# Shaping a nanobody against an archaeal OB domain protein

Target, an OB domain-containing protein from Candidatus Aenigmatarchaeota archaeon: MEKKRLTAVKARISSITSGKYVVREGFEPNYILSKRGGLLSRVRIMATVVDKFVSETGKFASLTLDDGTDTVRAKVFNALSMLDNIAVGDIVDAIGRIREYQGEIYIAPEIVTKIDNTNHELLRELELRMQDREHEKKRELILEYQKQSADAEELKKYMFERFGIAAEETEAVLQSEESKEEKVIDEKSKILELITTMDTGQGCDYSELLNASGMNEEIIDSIVNELLSEGICFEPKPGKIKKL

Starting nanobody: QVQLQESGGGLVQAGGSLRLSCAASGSVSDIKRAGWYRQAPGKEREFVAGIGGNGITVYADSVKGRFTISRDNAKNTVYLQMNSLKPEDTAVYYCAVAVYTILGYSILDPNYYQYWGQGTQVTVSS

The predicted pose of the binder on its target:
């Protein structure tokens, strides 16, 4: 019987580093439960190499990868040829499995490829934005039907049967919602800080706020509307947001 | 608004040590990244060390093994421990902090950081 290989999920480094590492029993792969409710076990990351280390013995090497959202190490043991043509400053597309050792989350790379065309970076960003939107739609659907379900097991079964959503995805969304209140308060504070720091005297430009936050546009819209309705911020001009 | 104040610079003999501090004040709730840059007379500003939100550090080759960047989130302070100092390390040292992420930039890029200190002079005599 042929074993099916896990598809590598395209991801931002911050989704890996801010999530919870979960150890599974037996031969099931370990994974990160991301704060958005996604499961990350085998990932594909496009990032800049900001550091490269090779041990004196040549039996260990690592890259430090940075995609602008956070940094993560990719560690190679005993098979260093994968990194022979990779240098600091290169943009790479790395595929590998997530591992944990002594509290550090790192990537065990399977493939590391140099990227020499900036259009690939743009495409990846668009793909990640599409994934975010699709995940949010799935999440909203799960939460809508949660209101109608007697318990989590009934919900998981219904979501799989009706929409093809894996039970693990439904559970991940439910688990992420338990900590959502803390996350929402934190994000609101961060957006308010950005509005304040980017204010040039006549308010912060909304398009600049959106770009600088790195957050989903729908989340920023919700936070900004909330700040306006609460009287914490106002619009001095169309497209400008200012703290009272 | 975030204001950064460096301290700990000065004159030291070659082989000596200094510890730079960078205290962040103002509306600082979450420092995503911090870094140290330096600029010697007649040269461009160069990256020295950086630290990310997850604690991973990155160093310029010229300082690896001699310098250590660290941070104390409770005090909103970033440190640079400089050991085995050389005359070539003489420069004005600048602290840099990012409170939000910018896609397409890395910890090495000075344009990633929103706030910069005024600088502190480090002079290493032979």
């Amino acid at each position: 019987m042929e074993k099916k290989r896990l598809t590598a999920v395209k991801a931002r480094i911050s989704s890996i580093t801010s999530g919870k590492y979960v150890v599974r029993e037996g031969f099931e792969p370990n994974y990160i439960l991301s704060k958005r409710g996604g499961l990350l076990s085998r990932v594909r990351i496009m990032a800049t190499v900001v550091d490269k280390f090779v041990s004196e013995t040549g039996k260990f090497a690592s890259l430090t990868l940075d995609d602008g959202t956070d940094t993560v190490r990719a560690k190679v043991f005993n098979a260093l040829s994968m990194l022979d043509n990779i240098a600091v400053g290169d943009i790479v597309d790395a595929i590998g499995r997530i591992r944990e050792y002594q509290g550090e989350i790192y990537i065990a790379p399977e493939i590391v490829t140099k990227i020499d065309n900036t259009n690939h970076e743009l495409l990846r960003e668009l793909e990640l934005r599409m994934q975010d939107r699709e995940h949010e739609k799935k999440r909203e659907l799960i939460l809508e039907y949660q209101k109608q379900s007697a318990d989590a097991e009934e919900l998981k079964k219904y979501m799989f049967e009706r929409f093809g959503i894996a039970a693990e995805e439904t559970e991940a969304v439910l688990q992420s919602e338990e900590s959502k209140e803390e996350k929402v308060i934190d994000e609101k504070s961060k957006i308010l800080e950005l509005i304040t720091t980017m204010d040039t005297g006549q308010g912060c430009d909304y398009s600049e706020l959106l770009n600088a936050s790195g957050m989903n546009e729908e989340i920023i819209d919700s936070i900004v509307n909330e700040l306006l309705s609460e009287g914490i911020c106002f619009e001095p001009k169309p497209g400008k947001i200012k703290k009272l | 608004q975030v204001q950064l104040q460096e301290s700990g610079g000065g004159l030291v003999q070659a082989g000596g040590s200094l510890r730079l501090s960078c205290a962040a004040s103002g509306s600082v709730s979450d420092i995503k990244r911090a870094g140290w840059y330096r600029q010697a007379p007649g040269k461009e500003r160069e990256f020295v060390a950086g630290i990310g939100g997850n604690g991973i550090t990155v160093y310029a080759d010229s300082v690896k093994g001699r310098f250590t960047i660290s941070r104390d989130n409770a005090k909103n302070t970033v440190y640079l421990q400089m050991n085995s100092l050389k005359p070539e390390d003489t420069a004005v040292y600048y602290c840099a902090v990012a409170v939000y992420t910018i896609l397409g930039y890395s910890i090495l890029d000075p344009n990633y950081y929103q706030y910069w200190g005024q600088g502190t002079q480090v002079t290493v005599s032979s």

The site spans the target's strand residues T48, V50, D51, D66, T71 and R73 and its D67–D70 loop, offering acidic side chains, backbone hydrogen-bond partners and a small hydrophobic patch. The nanobody meets it with all three binding loops (CDRs) and framework residue K64. Numbering is sequential along each chain, not by antibody convention.

All structures and outcomes here are computed rather than measured, so they are plausible but untested. Each trial makes one swap in the parent, the best nanobody so far.

## Trial 1. What does Y112L do in CDR3?

Prediction: The modelled interface deteriorates, and the parent stays. Y112 hydrogen-bonds to the backbone of target G68, whereas the leucine variant cannot be placed reliably. Leucine has no hydroxyl, so losing that bond is a likely cause.

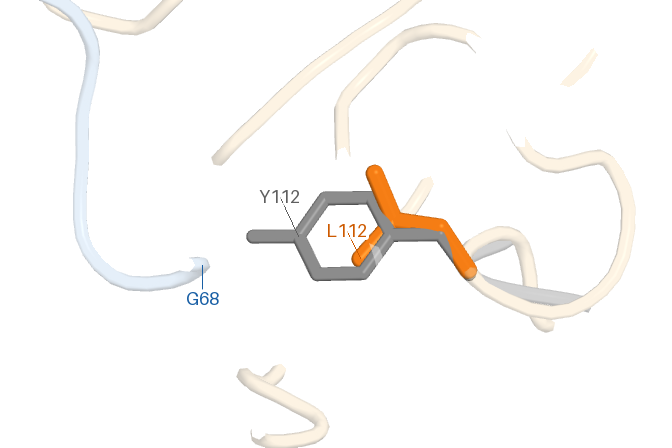
Y112L laid onto the parent's pose, with the old side chain gray, the new one orange and target G68 blue. Only one of the repeated predictions is pictured each time, with dashes for its possible hydrogen bonds; the discussion ignores those that don't recur across predictions.

## Trial 2. How does I56L fare in CDR2?

Prediction: Modelled binding is about the same, so I56 stays. Both isomers lie against target T71, V72 and R73, suggesting that the position of the branch matters little here.

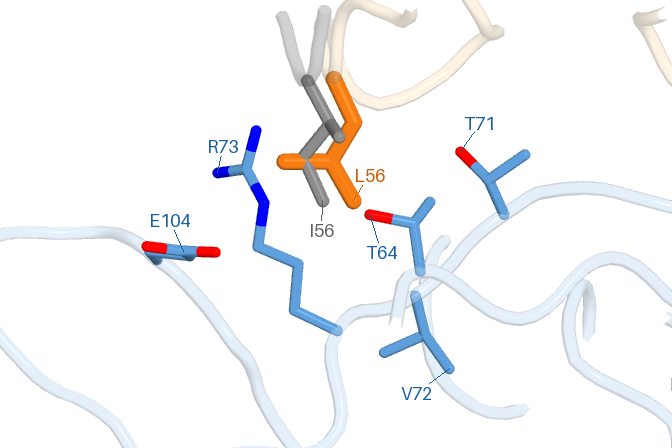
I56L beside target T71, V72 and R73.

## Trial 3. What follows from L108P in CDR3?

Prediction: The swap is predicted to impair binding and is dropped. L108 rests on target V50; with proline, no dependable arrangement emerges. Proline may both shorten this hydrophobic contact and distort the loop.

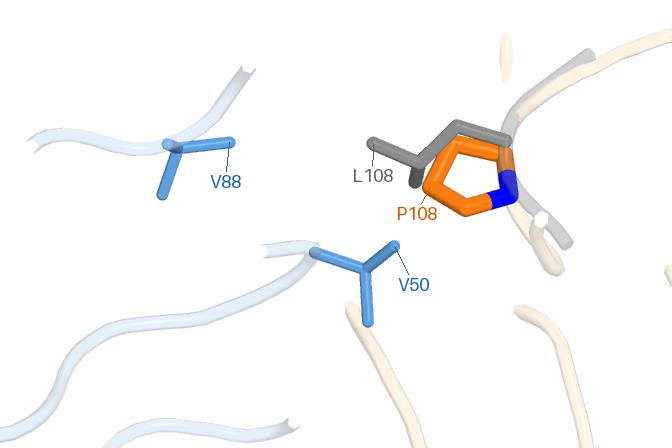
L108P laid onto the parent's pose, near target V50 and V88.

## Trial 4. What happens with Y100D in CDR3?

Prediction: The modelled interface holds level, and the parent remains. Y100 has no consistent partner on the target, and aspartate only grazes target G68. The position probably contributes little to the interface.

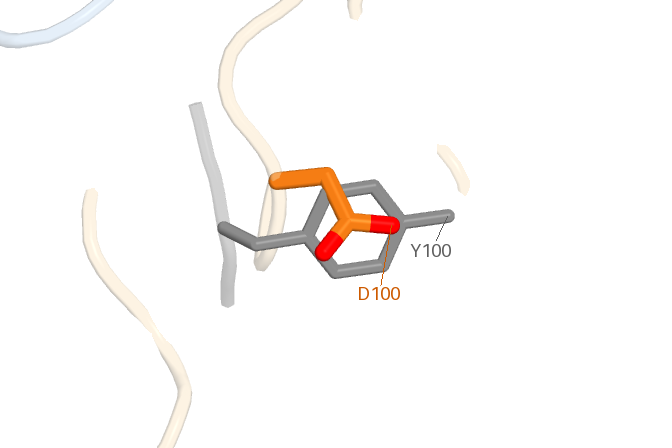
Y100D, with the parent laid onto the new pose.

## Trial 5. How does S106T play out in CDR3?

Prediction: The swap is predicted to improve binding and gives the new parent. Serine touches target T48 and D66. Threonine keeps both and also reaches V50, plausibly because its extra methyl group suits that hydrophobic side chain.

The nanobody also shifts. Its G53 backbone gains a hydrogen bond to target D70, its N54 meets target T17, and its I56 meets target E104. Meanwhile, binder R33 loses its bond to the target's D70 backbone, and binder V58 eases off target V50. The benefit may therefore extend beyond the methyl contact.

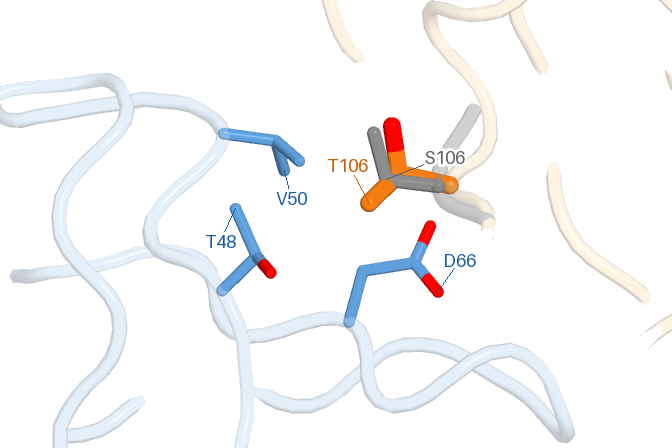
S106T beside target T48, V50 and D66.

## Trial 6. What does L103F do in CDR3?

Prediction: Expected binding hardly changes, so leucine stays. L103 contacts target E125, and phenylalanine adds E121. The pose moves, restoring the bond from binder R33 to the target's D70 backbone, but these additions bring no clear advantage.

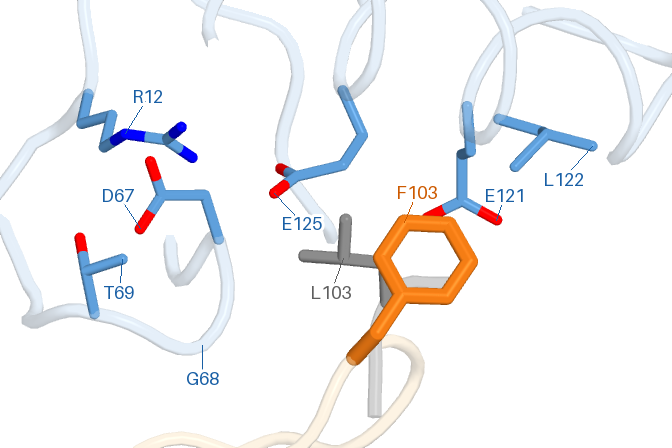
L103F among target residues including E121 and E125.

## Trial 7. How does R33K fare in CDR1?

Prediction: The modelled interface deteriorates, and arginine is retained. R33 forms a salt bridge with target D66 and a hydrogen bond to the G68 backbone. Lysine keeps the bridge and touches target D70 but lacks that hydrogen bond, while binder I56 loses target E104. Charge alone seems insufficient: arginine's broad guanidinium group can engage several partners more readily.

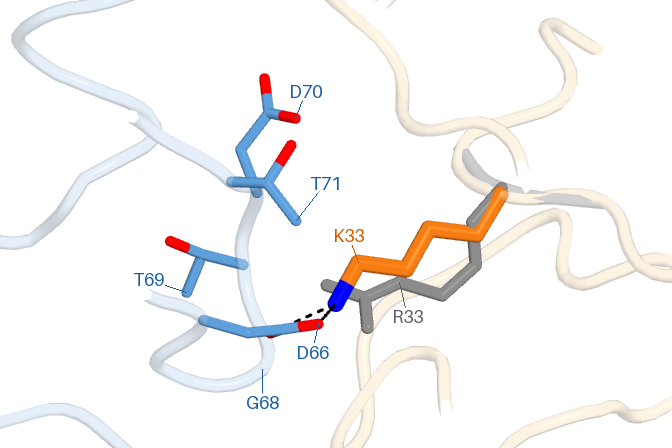
R33K near target D66, G68 and D70, with the parent laid onto the new pose.

## Trial 8. What comes of Y105W in CDR3?

Prediction: Computed binding is similar, and the swap is set aside. Either ring only brushes target D66 and G68. The pose shifts and binder I107 loses its contact with target V50, without an evident net cost.

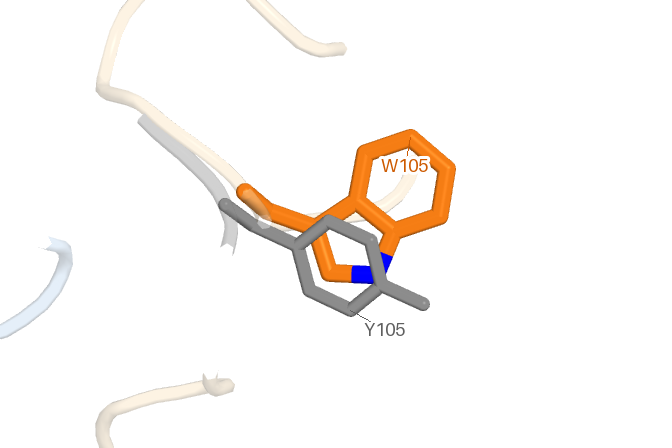
Y105W, with the parent laid onto the new pose.

## Trial 9. What happens with R33G in CDR1?

Prediction: This swap is predicted to impair binding and is discarded. Glycine keeps no stable target contact, giving up arginine's links to D66 and G68. In the shifted pose, binder I56 trades target E104 for V72, binder T57 loses its backbone bond to target R73, and binder I107 leaves target V50. Together with the lysine result, this suggests that arginine helps position the nanobody.

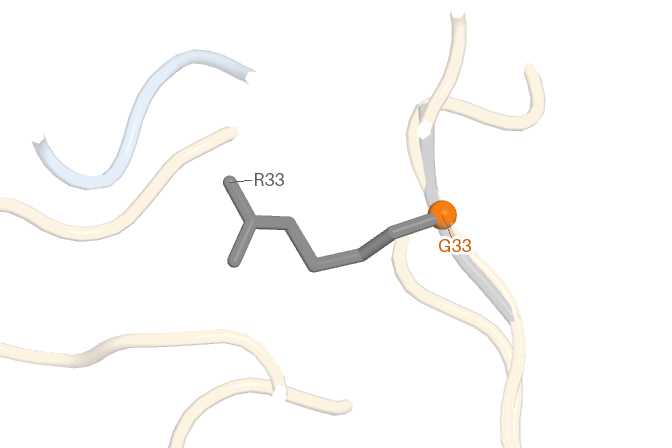
R33G, with the parent laid onto the new pose.

## Trial 10. What does V58P do in CDR2?

Prediction: The modelled interface deteriorates sharply, so valine stays. V58 only skims target V50, D51 and T64, and proline has no lasting contact. The nanobody moves, its R33 and T101 lose their contacts with target G68, and its T57 loses the bond to target R73. Proline, with its constrained backbone and missing amide hydrogen, may disturb the local structure.

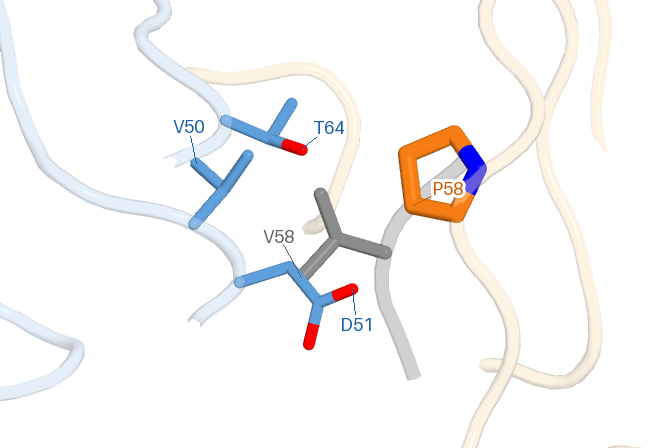
V58P near target V50, D51 and T64.

## Trial 11. How does G52S play out in CDR2?

Prediction: The modelled interface improves, and this variant becomes the parent. Glycine scarcely reaches target D70 and T71, whereas serine sits against T71 and hydrogen-bonds to it. A small hydroxyl-bearing side chain seems to fill the space while giving that threonine a polar partner.

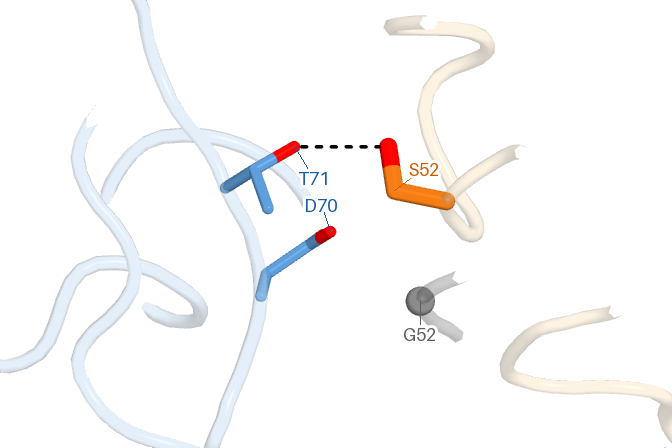
G52S beside target D70 and T71.

## Trial 12. What follows from L103Y in CDR3?

Prediction: Modelled binding is essentially unchanged, and the parent stands. Leucine lightly touches target D67, T69 and E125, while tyrosine settles against R12, D67, E125 and L128. The backbones of binder N54, G104 and Y105 gain hydrogen bonds to target D70, D67 and G68 respectively, though binder T57 loses its bond to target R73. More contacts need not make a better design.

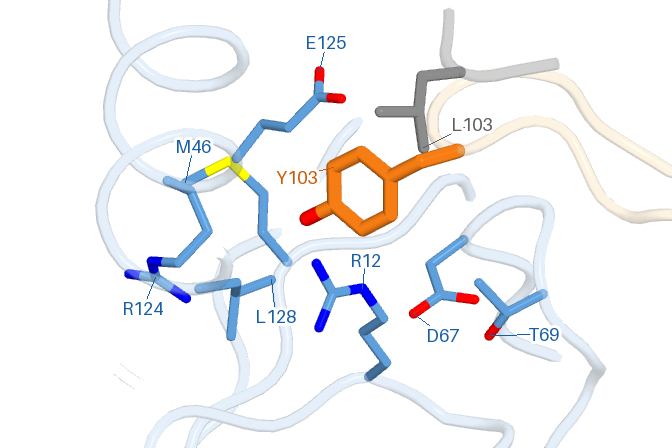
L103Y among target residues including R12, D67, E125 and L128.

## Trial 13. What comes of Y105L in CDR3?

Prediction: Leucine is predicted to improve binding and is carried forward. Like tyrosine, it only grazes target D66 and G68, so its own contacts do not explain the gain. Binder Y112 now packs against target G68, hinting that a smaller residue at 105 lets the loop settle.

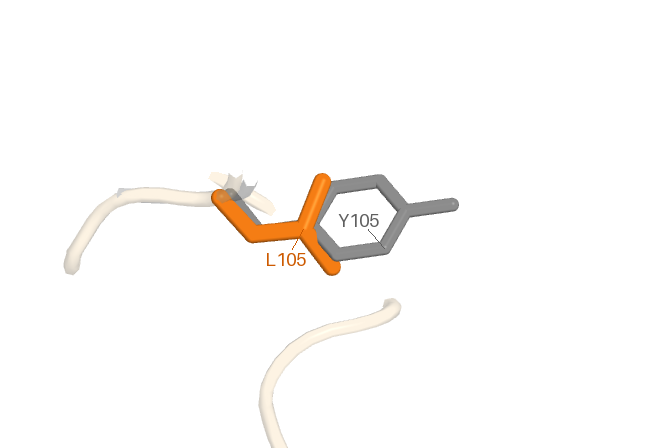
Close-up of Y105L.

## Trial 14. How does V28T fare in CDR1?

Prediction: The modelled interface is comparable, so valine remains. The similarly sized threonine turns a glancing contact with target G214 into a closer one, which apparently counts for little.

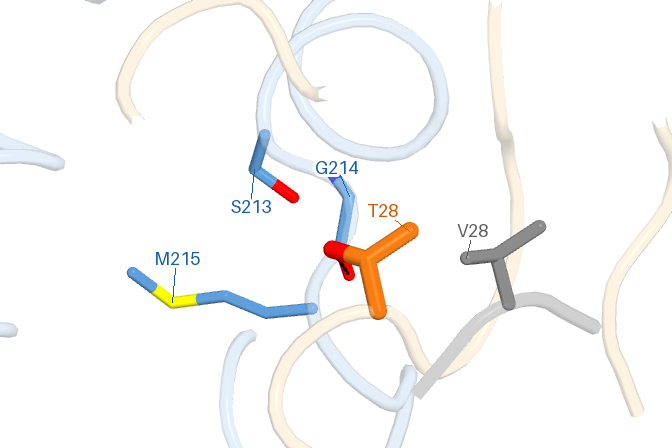
V28T beside target S213, G214 and M215.

## Trial 15. What does I107L do in CDR3?

Prediction: No real change in binding is expected, and isoleucine stays. Both residues cover target V50 and hydrogen-bond through their backbone to target D66. Either aliphatic shape appears to serve.

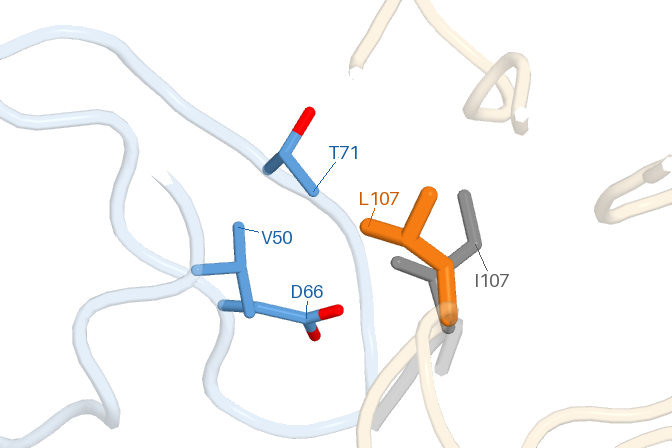
I107L beside target V50, D66 and T71.

## Trial 16. What happens with V58D in CDR2?

Prediction: The swap is predicted to impair binding severely and is rejected. Valine lightly contacts target V50, D51 and T64, while the aspartate variant finds no convincing placement. Repulsion from target D51 may contribute. Since proline also fared badly, valine's shape and preference for an extended backbone may matter too.

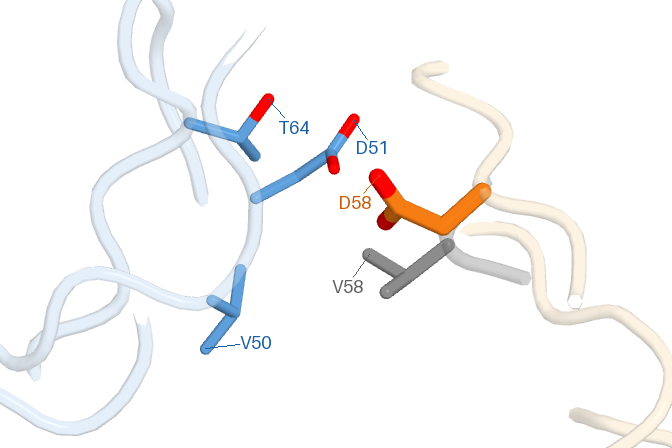
V58D near target V50, D51 and T64.

## Trial 17. What follows from I56N in CDR2?

Prediction: Computed binding stays about level, and the parent is kept. Isoleucine leans on target T71 and R73. Asparagine keeps the R73 contact and hydrogen-bonds to the side chain and backbone of T71. Those bonds may only repay the cost of removing water from the amide.

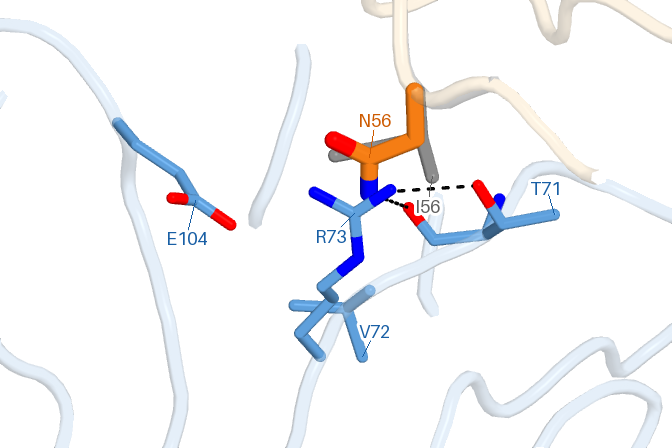
I56N near target T71 and R73, with the parent laid onto the new pose.

## The resulting design

The best design carries S106T, G52S and Y105L. Its interface is confidently modelled, and it is predicted to bind far better than the starting nanobody.

Final sequence: QVQLQESGGGLVQAGGSLRLSCAASGSVSDIKRAGWYRQAPGKEREFVAGISGNGITVYADSVKGRFTISRDNAKNTVYLQMNSLKPEDTAVYYCAVAVYTILGLTILDPNYYQYWGQGTQVTVSS

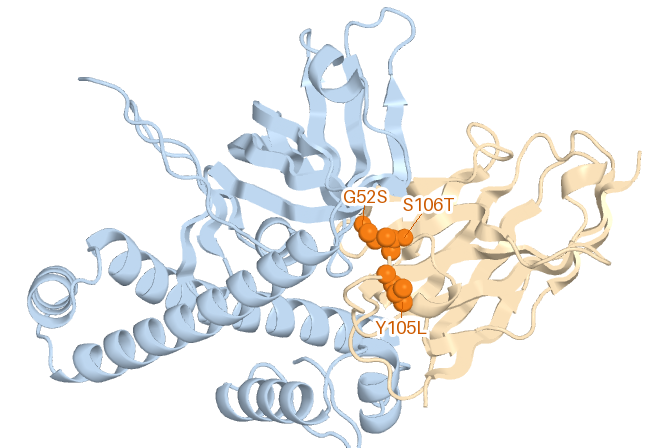
The final complex, with the target pale blue, the nanobody pale orange and the changed side chains as orange spheres.

## What this target wants from a binder

The predictions favor polar partners along the target's D66–R73 stretch. Binder position 33 does best with arginine facing target D66, 52 with a small hydroxyl for target T71, and 112 with tyrosine for the target's G68 backbone. Binder G53, N54 and T57 add hydrogen bonds, binder T101 rests on target T69, and framework K64 pairs with target D51.

Around target V50, they favor nonpolar packing from binder T106, isoleucine or leucine at 107, and L108. Nearby, at binder position 105, leucine is preferred to the aromatic residues tried.

They argue against proline at binder positions 58 and 108, aspartate at 58, lysine or glycine at 33, and leucine at 112. Positions 28, 56, 100 and 103 tolerate the swaps tried without clear gain. Binder V58, despite its faint contacts, is best left in place, since replacing it causes the largest predicted losses.